The starting design is a 94-residue minibinder modelled against a MaoC-like domain-containing protein from Bacillales, with one strand and one helix lying along the target. All structures and binding outcomes here are computed, not measured in the lab.

Target sequence: MSQRILVTTEAIHQYADASKDMAPIHLIEDAAIKAGYKRPVAHGMYIMGLAQSLYLQEHPSHWISTFQMKFHKPLFVDTVAIFNFEYSYGSIQVTVTEDCGEVVASGTFDVIEVTL

Starting design: MEVKVILEDQNGREETVTFPKAKSYRDLFNKILLDWSRVINSPGFMIRGYIVEEKGQIIVRIEADEEKLPLLDKKMDKGLEVLKELAKEVAAEN

Predicted complex (target, then binder):
């Protein structure tokens, strides 16, 4: 399964507010440049949460009981992220790439079916 | 309900924060994920989280690539700070 998501400035500001992570490198261009980035960068944990949310939207009876994610490089805000999910023996493999194919993040999560 | 959150790293450091009145494992797990963005916000780190219901625990593990190892203790310190802050918030809510 593959999904393309534009990670917008608006989404990042909403996430910063919800997560209480208001670090300027995510929100303010001058701060990002001062930190050595060309533009603001997405929170790594936003990318993880989005991966979980995308999976759970298609599997509403599932619940994530374990996660692991490695962050390889920053994703610039207002960039398309591509989420690839592969199912293997009760584990979900996730790879997040840029349009160019470079891996931004990779990981796994396990799911439990919830009977409600 | 009581949940112990154990924060650990690849060097054997382990910190425990007790949440005496957590609503549920799922609710607390989600809250930890939201707050954790303040800890892991740069490349070269891995985070893993999982629930061990039979022990009343949530395990959160931080690992760093070799070139990021000098920053690992600082990330652990920040992670502990975030967890303690969350424990106060959860106690006040419940």
């Amino acid at each position: 399964m593959s999904q393309r998501i534009l990670v917008t400035t608006e989404a990042i500001h909403q996430y910063a507010d919800a997560s209480k992570d208001m670090a300027p490198i995510h929100l303010i261009e001058d701060a990002a440049i001062k930190a050595g980035y060309k533009r603001p960068v997405a929170h790594g944990m936003y990318i993880m949460g989005l991966a979980q949310s995308l999976y759970l939207q298609e599997h509403p009876s599932h619940w994530i009981s374990t996660f692991q994610m490695k962050f390889h490089k920053p994703l610039f805000v207002d960039t398309v992220a591509i989420f690839n999910f592969e199912y293997s023996y009760g584990s979900i493999q996730v790879t997040v790439t840029e349009d160019c194919g470079e891996v931004v993040a990779s990981g796994t999560f396990d799911v439990i079916e919830v009977t409600l | 309900m009581e949940v112990k959150v154990i924060l650990e790293d690849q060097n054997g450091r382990e910190e425990t924060v007790t949440f005496p009145k957590a609503k549920s494992y799922r609710d607390l797990f989600n809250k930890i994920l939201l707050d954790w963005s303040r800890v892991i916000n740069s490349p070269g780190f891995m985070i893993r989280g999982y629930i061990v219901e039979e022990k009343g625990q949530i395990i959160v593990r931080i690992e760093a690539d070799e070139e990021k190892l000098p920053l690992l203790d600082k990330k652990m310190d920040k992670g502990l700070e975030v967890l303690k802050e969350l424990a106060k918030e959860v106690a006040a809510e419940n």

The binder's third strand pairs with a target strand, making backbone hydrogen bonds from Gly44, Phe45, Ile47, Gly49 and Ile51 to the target stretch between Ser65 and Phe71. The binder's first helix runs alongside, from target Trp63 and Phe67 to target Tyr15, Asp21 and Met45. Each variant is built on the best design so far, called the parent.

With serine in place of Leu33 and asparagine in place of Asp65, predicted binding is lower. In the parent, Leu33 on the first helix rests against target Phe67, and Asp65 in a loop forms a salt bridge with target Lys70. The variant cannot be placed reliably, and either the lost hydrophobic surface or the lost charge could be responsible.

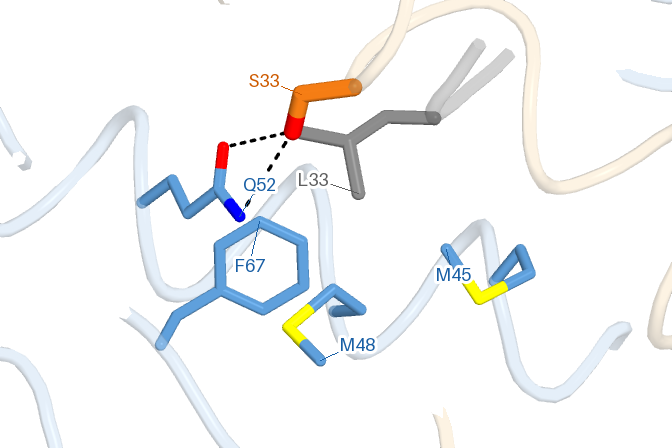
Serine in place of Leu33 near target Met45, Met48, Gln52 and Phe67, with the old side chain gray, the new one orange and target residues blue. Here and below, any dashes link polar atoms that lie close in one sampled model; the text counts only contacts that most of the models share.

With tyrosine in place of Glu89, the modelled hold on the target is looser than the parent's. Glu89, on the second helix, pairs with target Lys20. Tyrosine removes that charge and adds a bulky ring, but without a dependable model of the complex it is unclear which matters.

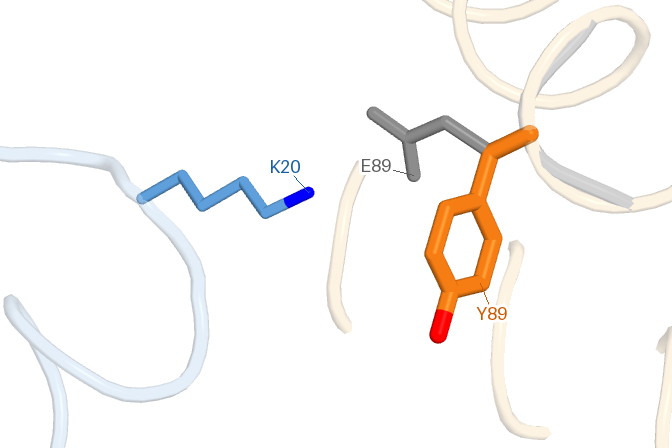
Tyrosine in place of Glu89 near target Lys20, overlaid on the parent's pose.

Serine in place of Arg26 with glutamate in place of Leu33 makes a poorer predicted binder. These helix residues originally lie against target Trp63 and Phe67, respectively, and the variant's placement is uncertain. A carboxylate beside the phenyl ring is plausibly costly, though the two edits are not separated.

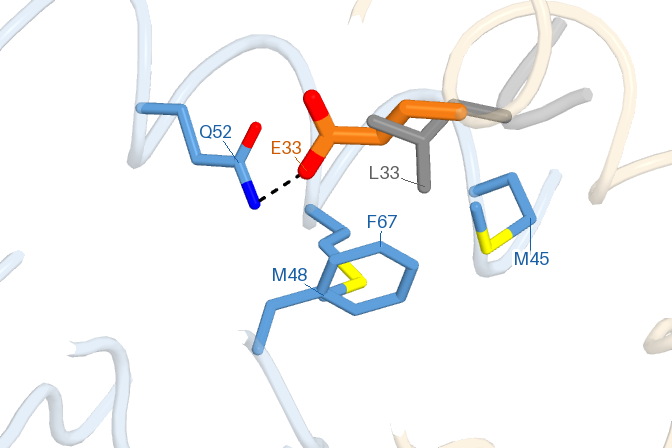
Glutamate in place of Leu33, with target Met45, Met48, Gln52 and Phe67.

For arginine in place of Lys21, computed binding is lower. This loop residue has no lasting contact with the target, and the edit keeps its charge, yet the variant finds no clear binding position. The contacts do not explain the result, and the starting design remains the parent.

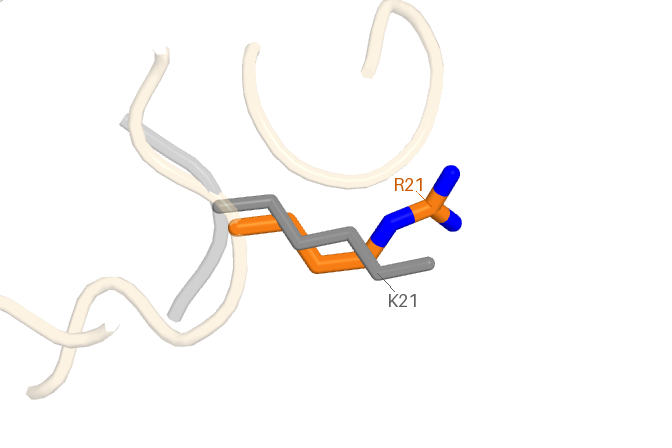
Arginine in place of Lys21, with no target residue near enough to draw.

With alanine in place of Arg48, the predicted hold is firmer. Both side chains, on the third strand, touch target Gln68. A methyl group is enough to keep that contact, which suggests that arginine's length or positive charge is a burden here. Ala48 is carried forward.

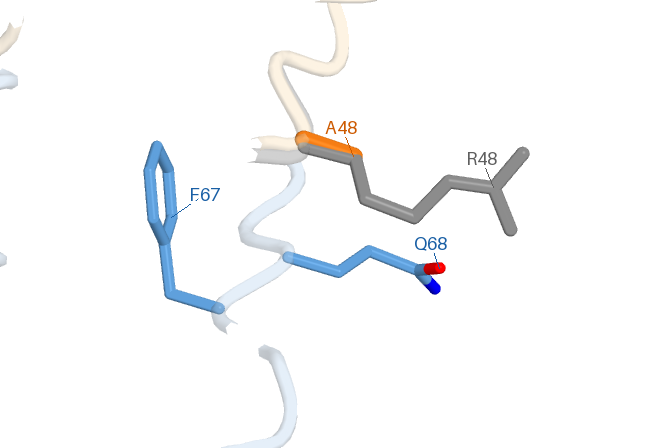
Alanine in place of Arg48, beside target Phe67 and Gln68.

Relative to this new parent, tyrosine in place of Ile47 makes a far poorer predicted binder. Ile47 nestles among target Met45, Phe67 and Phe71 while its backbone bonds to target Met69. No reliable complex emerges, perhaps because this hydrophobic pocket cannot take a larger ring with a polar tip.

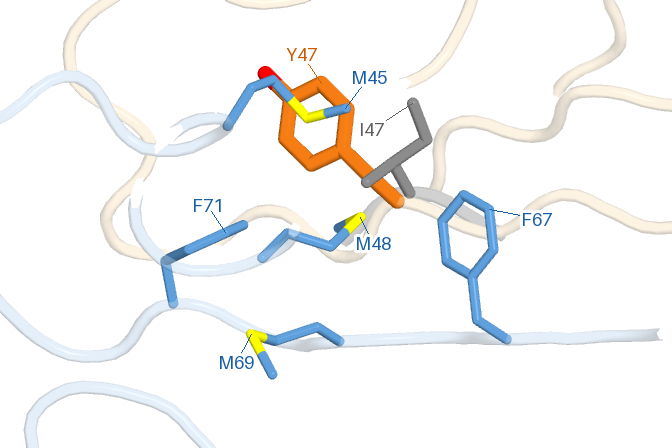
Tyrosine in place of Ile47, among target Met45, Phe67, Met69 and Phe71.

For tryptophan in place of Ile47, predicted binding is far lower. Again the variant cannot be positioned with confidence. Both large aromatics fare badly in the same pocket, so the compact, strand-favoring shape of isoleucine probably matters as well as its hydrophobicity.

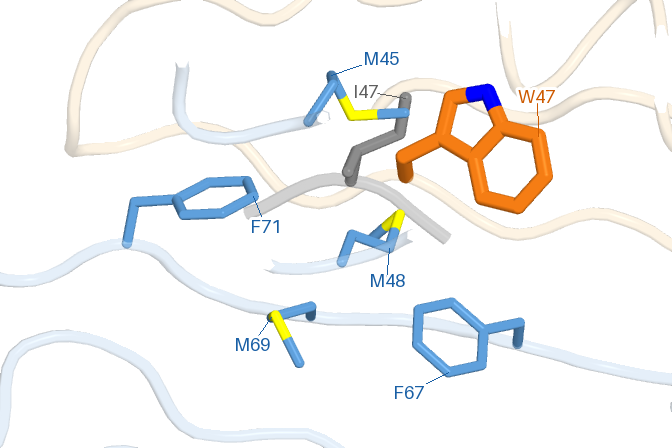
Tryptophan in place of Ile47, among target Met45, Phe67, Met69 and Phe71.

With serine in place of Gly44, the modelled hold is far looser. In the parent, this glycine near the start of the third strand makes a backbone hydrogen bond with target Phe71; the variant's contacts are unresolved. The pairing may need backbone angles or a close approach that only glycine easily allows.

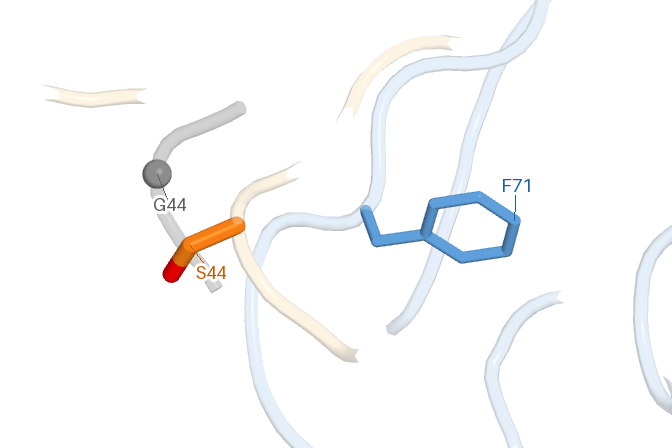
Serine in place of binder Gly44, next to target Phe71.

Tyrosine in place of Ser37 makes a much poorer binder in the prediction. Ser37, on the first helix, fits between target Tyr15, Asp21 and Met45 and hydrogen-bonds to that aspartate. The variant has no settled placement. Tyrosine keeps a hydroxyl, but on a ring that is probably too large for the space.

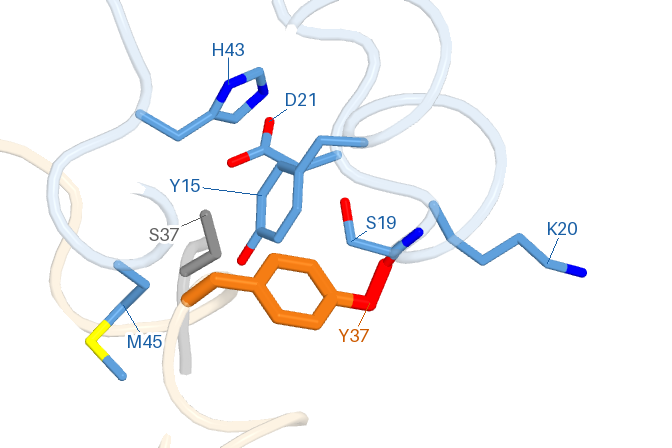
Tyrosine in place of Ser37, with target Tyr15, Asp21, His43 and Met45.

For valine in place of Pro43 with arginine in place of Phe45, computed binding is far lower. Pro43 lies against target His72 and Lys73, and the Phe45 backbone bonds to target Phe71. Either edit could unsettle this end of the strand, and there is no trustworthy structure to show how.

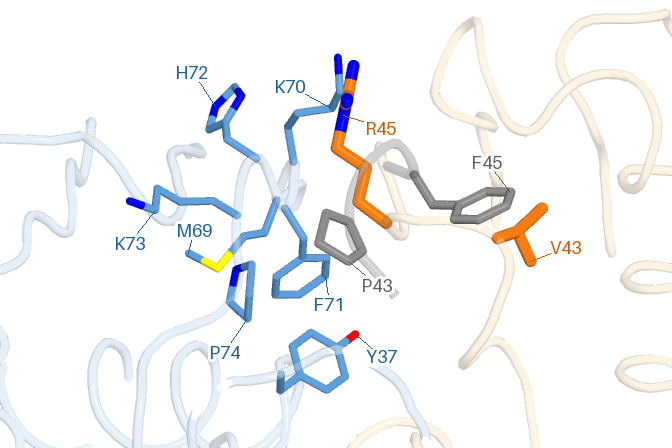
Valine in place of Pro43 and arginine in place of Phe45, overlaid on the parent's pose near target Phe71, His72 and Lys73.

With leucine in place of Gly44, the expected hold is far looser. The backbone bond to target Phe71 cannot be followed, as the variant's position is uncertain. A hydrophobic side chain shares the fate of the small polar one, pointing to geometry more than polarity.

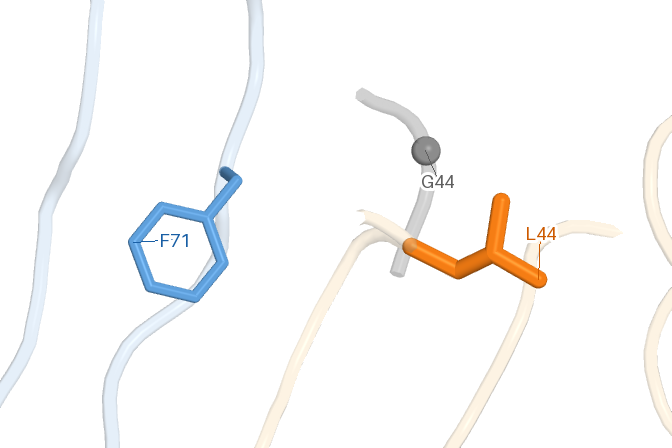
Leucine in place of binder Gly44, overlaid on the parent's pose beside target Phe71.

Tryptophan in place of Gly44 with glutamine in place of Glu89 makes a far poorer predicted binder. The edits remove the glycine paired with target Phe71 and the charge paired with target Lys20, and no convincing complex results. The earlier glycine replacements suggest that tryptophan alone could account for this, but glutamine's share is unknown.

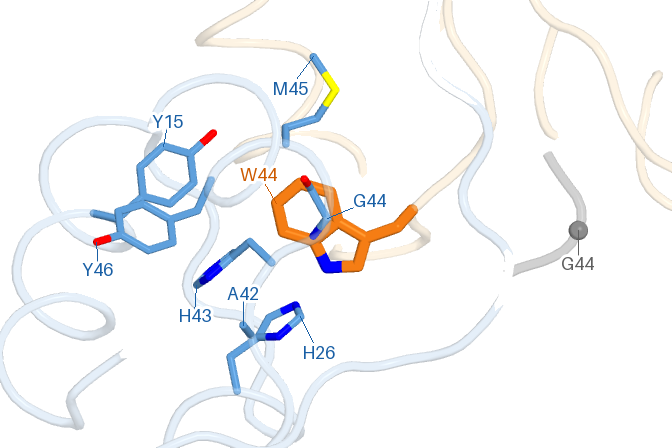
Tryptophan in place of binder Gly44, overlaid on the parent's pose near target Tyr15, His43, Met45 and Tyr46.

For valine in place of Leu33, predicted binding is about steady. In the parent, leucine reaches target Met45 and Phe67, whereas the shorter valine keeps only Phe67. A smaller hydrophobic residue appears adequate here but brings no advantage, so Leu33 stays.

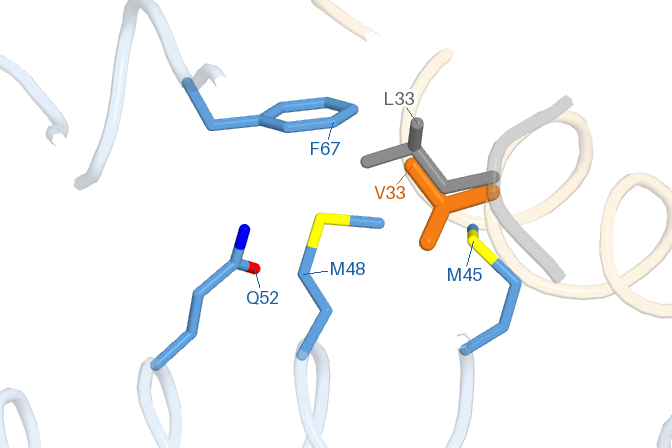
Valine in place of Leu33, with target Met45, Met48, Gln52 and Phe67.

With phenylalanine in place of Trp36 and threonine in place of Ala48, the modelled hold is firmer. Either aromatic at helix position 36 only grazes target Met45. Thr48 keeps the contact with target Gln68 and adds a hydrogen bond to it, and its branched shape suits a strand. Elsewhere, binder Ser37 gains a hydrogen bond to target Tyr15, and binder Ile40 meets target Met45. Neither edit can be credited alone, and both pass into the new parent.

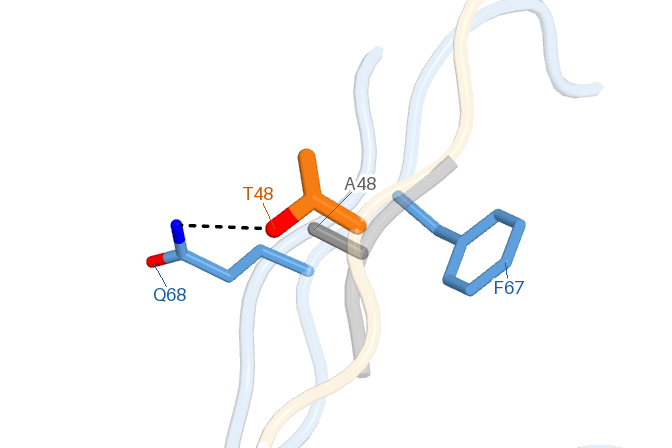
Threonine in place of Ala48, beside target Phe67 and Gln68.

Glutamine in place of Arg26 with glutamate in place of Thr48 makes a roughly equivalent predicted binder. Gln26 still leans on target Trp63, and Glu48 touches target Gln68 without the hydrogen bond. That bond may be dispensable, unless the edits offset each other. The parent is unchanged.

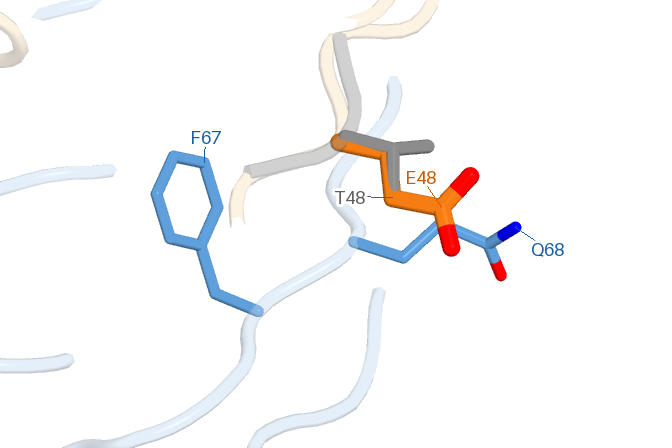
Glutamate in place of Thr48, beside target Phe67 and Gln68.

For glutamate in place of Ser37, computed binding is far lower. The longer side chain reaches target Ser19 and His43 and bonds to the backbone of target Met45. However, it gives up serine's hydrogen bonds to target Tyr15 and Asp21 and brings a negative charge close to that aspartate, while binder Ile40 loses touch with target Met45. Repulsion and crowding likely outweigh the added contacts.

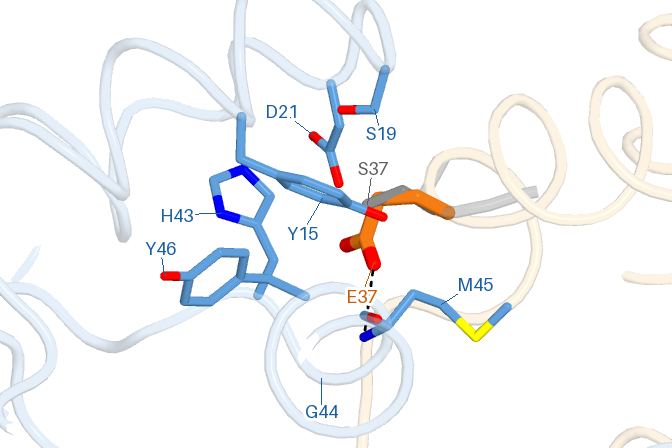
Glutamate in place of Ser37, with target Tyr15, Ser19, Asp21, His43 and Met45.

With arginine in place of Asp35, the predicted hold is firmer. Asp35, on the first helix, only brushes target Ser19, while arginine lies against both Ser19 and Lys20. Its reach may help, and a positive charge generally suits the carboxyl end of a helix, where target Ser19 sits. The gain comes despite the loss of binder Ser37's hydrogen bond to target Tyr15 and binder Glu89's salt bridge to target Lys20. Arg35 is carried forward.

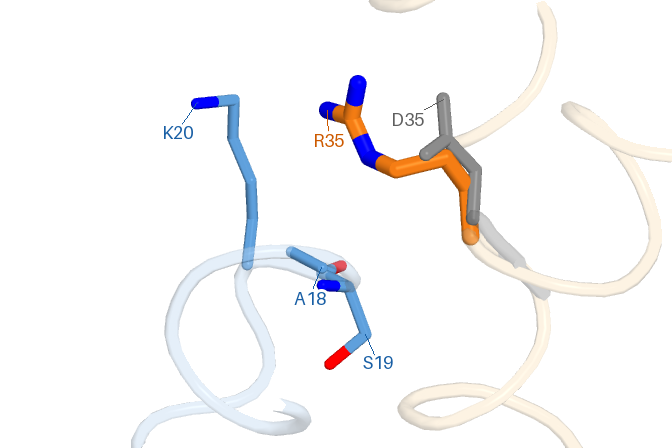
Arginine in place of Asp35, near target Ala18, Ser19 and Lys20.

Isoleucine in place of Gly49 makes a far better predicted binder. The position keeps its backbone hydrogen bond with target Phe67, and the new contacts appear elsewhere: binder Asn30 hydrogen-bonds to target Gln52, and binder Met46 meets target Met69. Isoleucine favors strand geometry much more than glycine does, so it may act by steadying the binding face. Ile49 joins the parent.

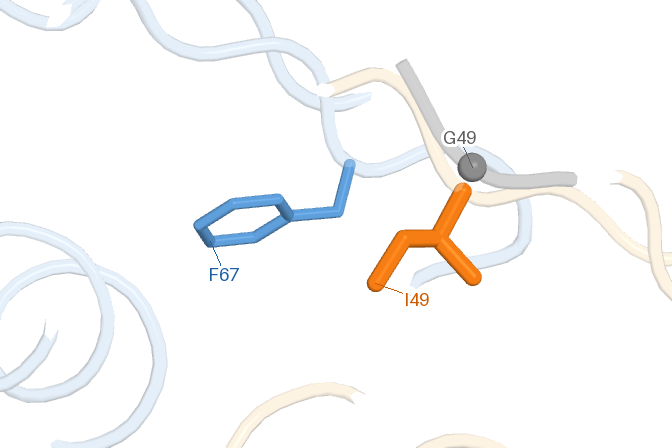
Isoleucine in place of binder Gly49, beside target Phe67.

For serine in place of Pro43, modelled binding is far lower. Proline contacts target Phe71, His72 and Lys73, but serine retains only His72, and binder Met46 parts from target Met69. The proline ring probably supplies both nonpolar surface and rigidity at the start of the strand. Pro43 stays.

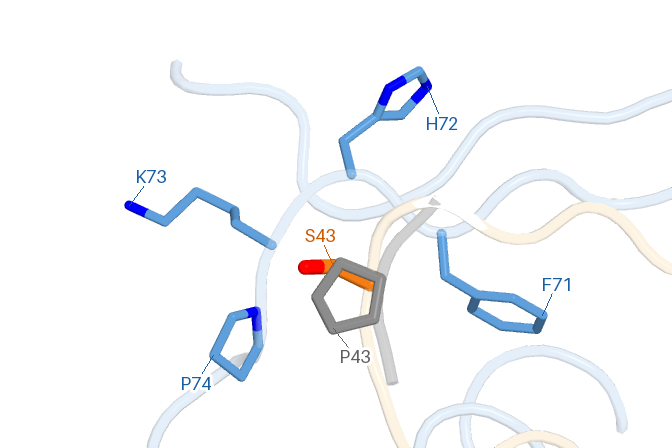
Serine in place of Pro43, with target Phe71, His72, Lys73 and Pro74.

The best design overall differs from the start at Arg35, Phe36, Thr48 and Ile49. It is predicted to bind far better, with a confidently modelled interface in which binder Ser37 hydrogen-bonds to both target Tyr15 and Asp21.

Final design: MEVKVILEDQNGREETVTFPKAKSYRDLFNKILLRFSRVINSPGFMITIYIVEEKGQIIVRIEADEEKLPLLDKKMDKGLEVLKELAKEVAAEN

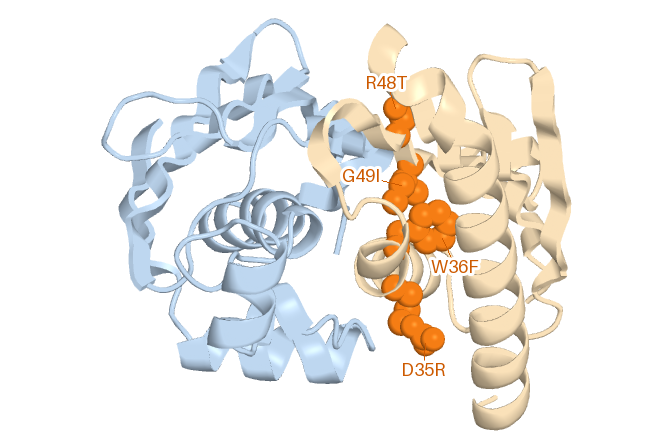
The whole final complex, with the target pale blue, the binder pale orange and side chains that differ from the start as orange spheres.

Against this target, the predictions favor a well-formed binder strand paired with target Ser65 through Phe71. Along that strand they prefer proline at 43, glycine at 44, a compact hydrophobic isoleucine at 47, a small residue such as threonine over arginine at 48, and isoleucine over glycine at 49. On the binder's first helix, they favor leucine or valine at 33 against target Phe67, arginine at 35 against target Ser19 and Lys20, and a small hydrogen-bonding serine at 37 beside target Tyr15 and Asp21. They weigh most heavily against large aromatics at binder position 47, bulk or negative charge at 37, loss of the proline at 43, and every side chain tried at 44.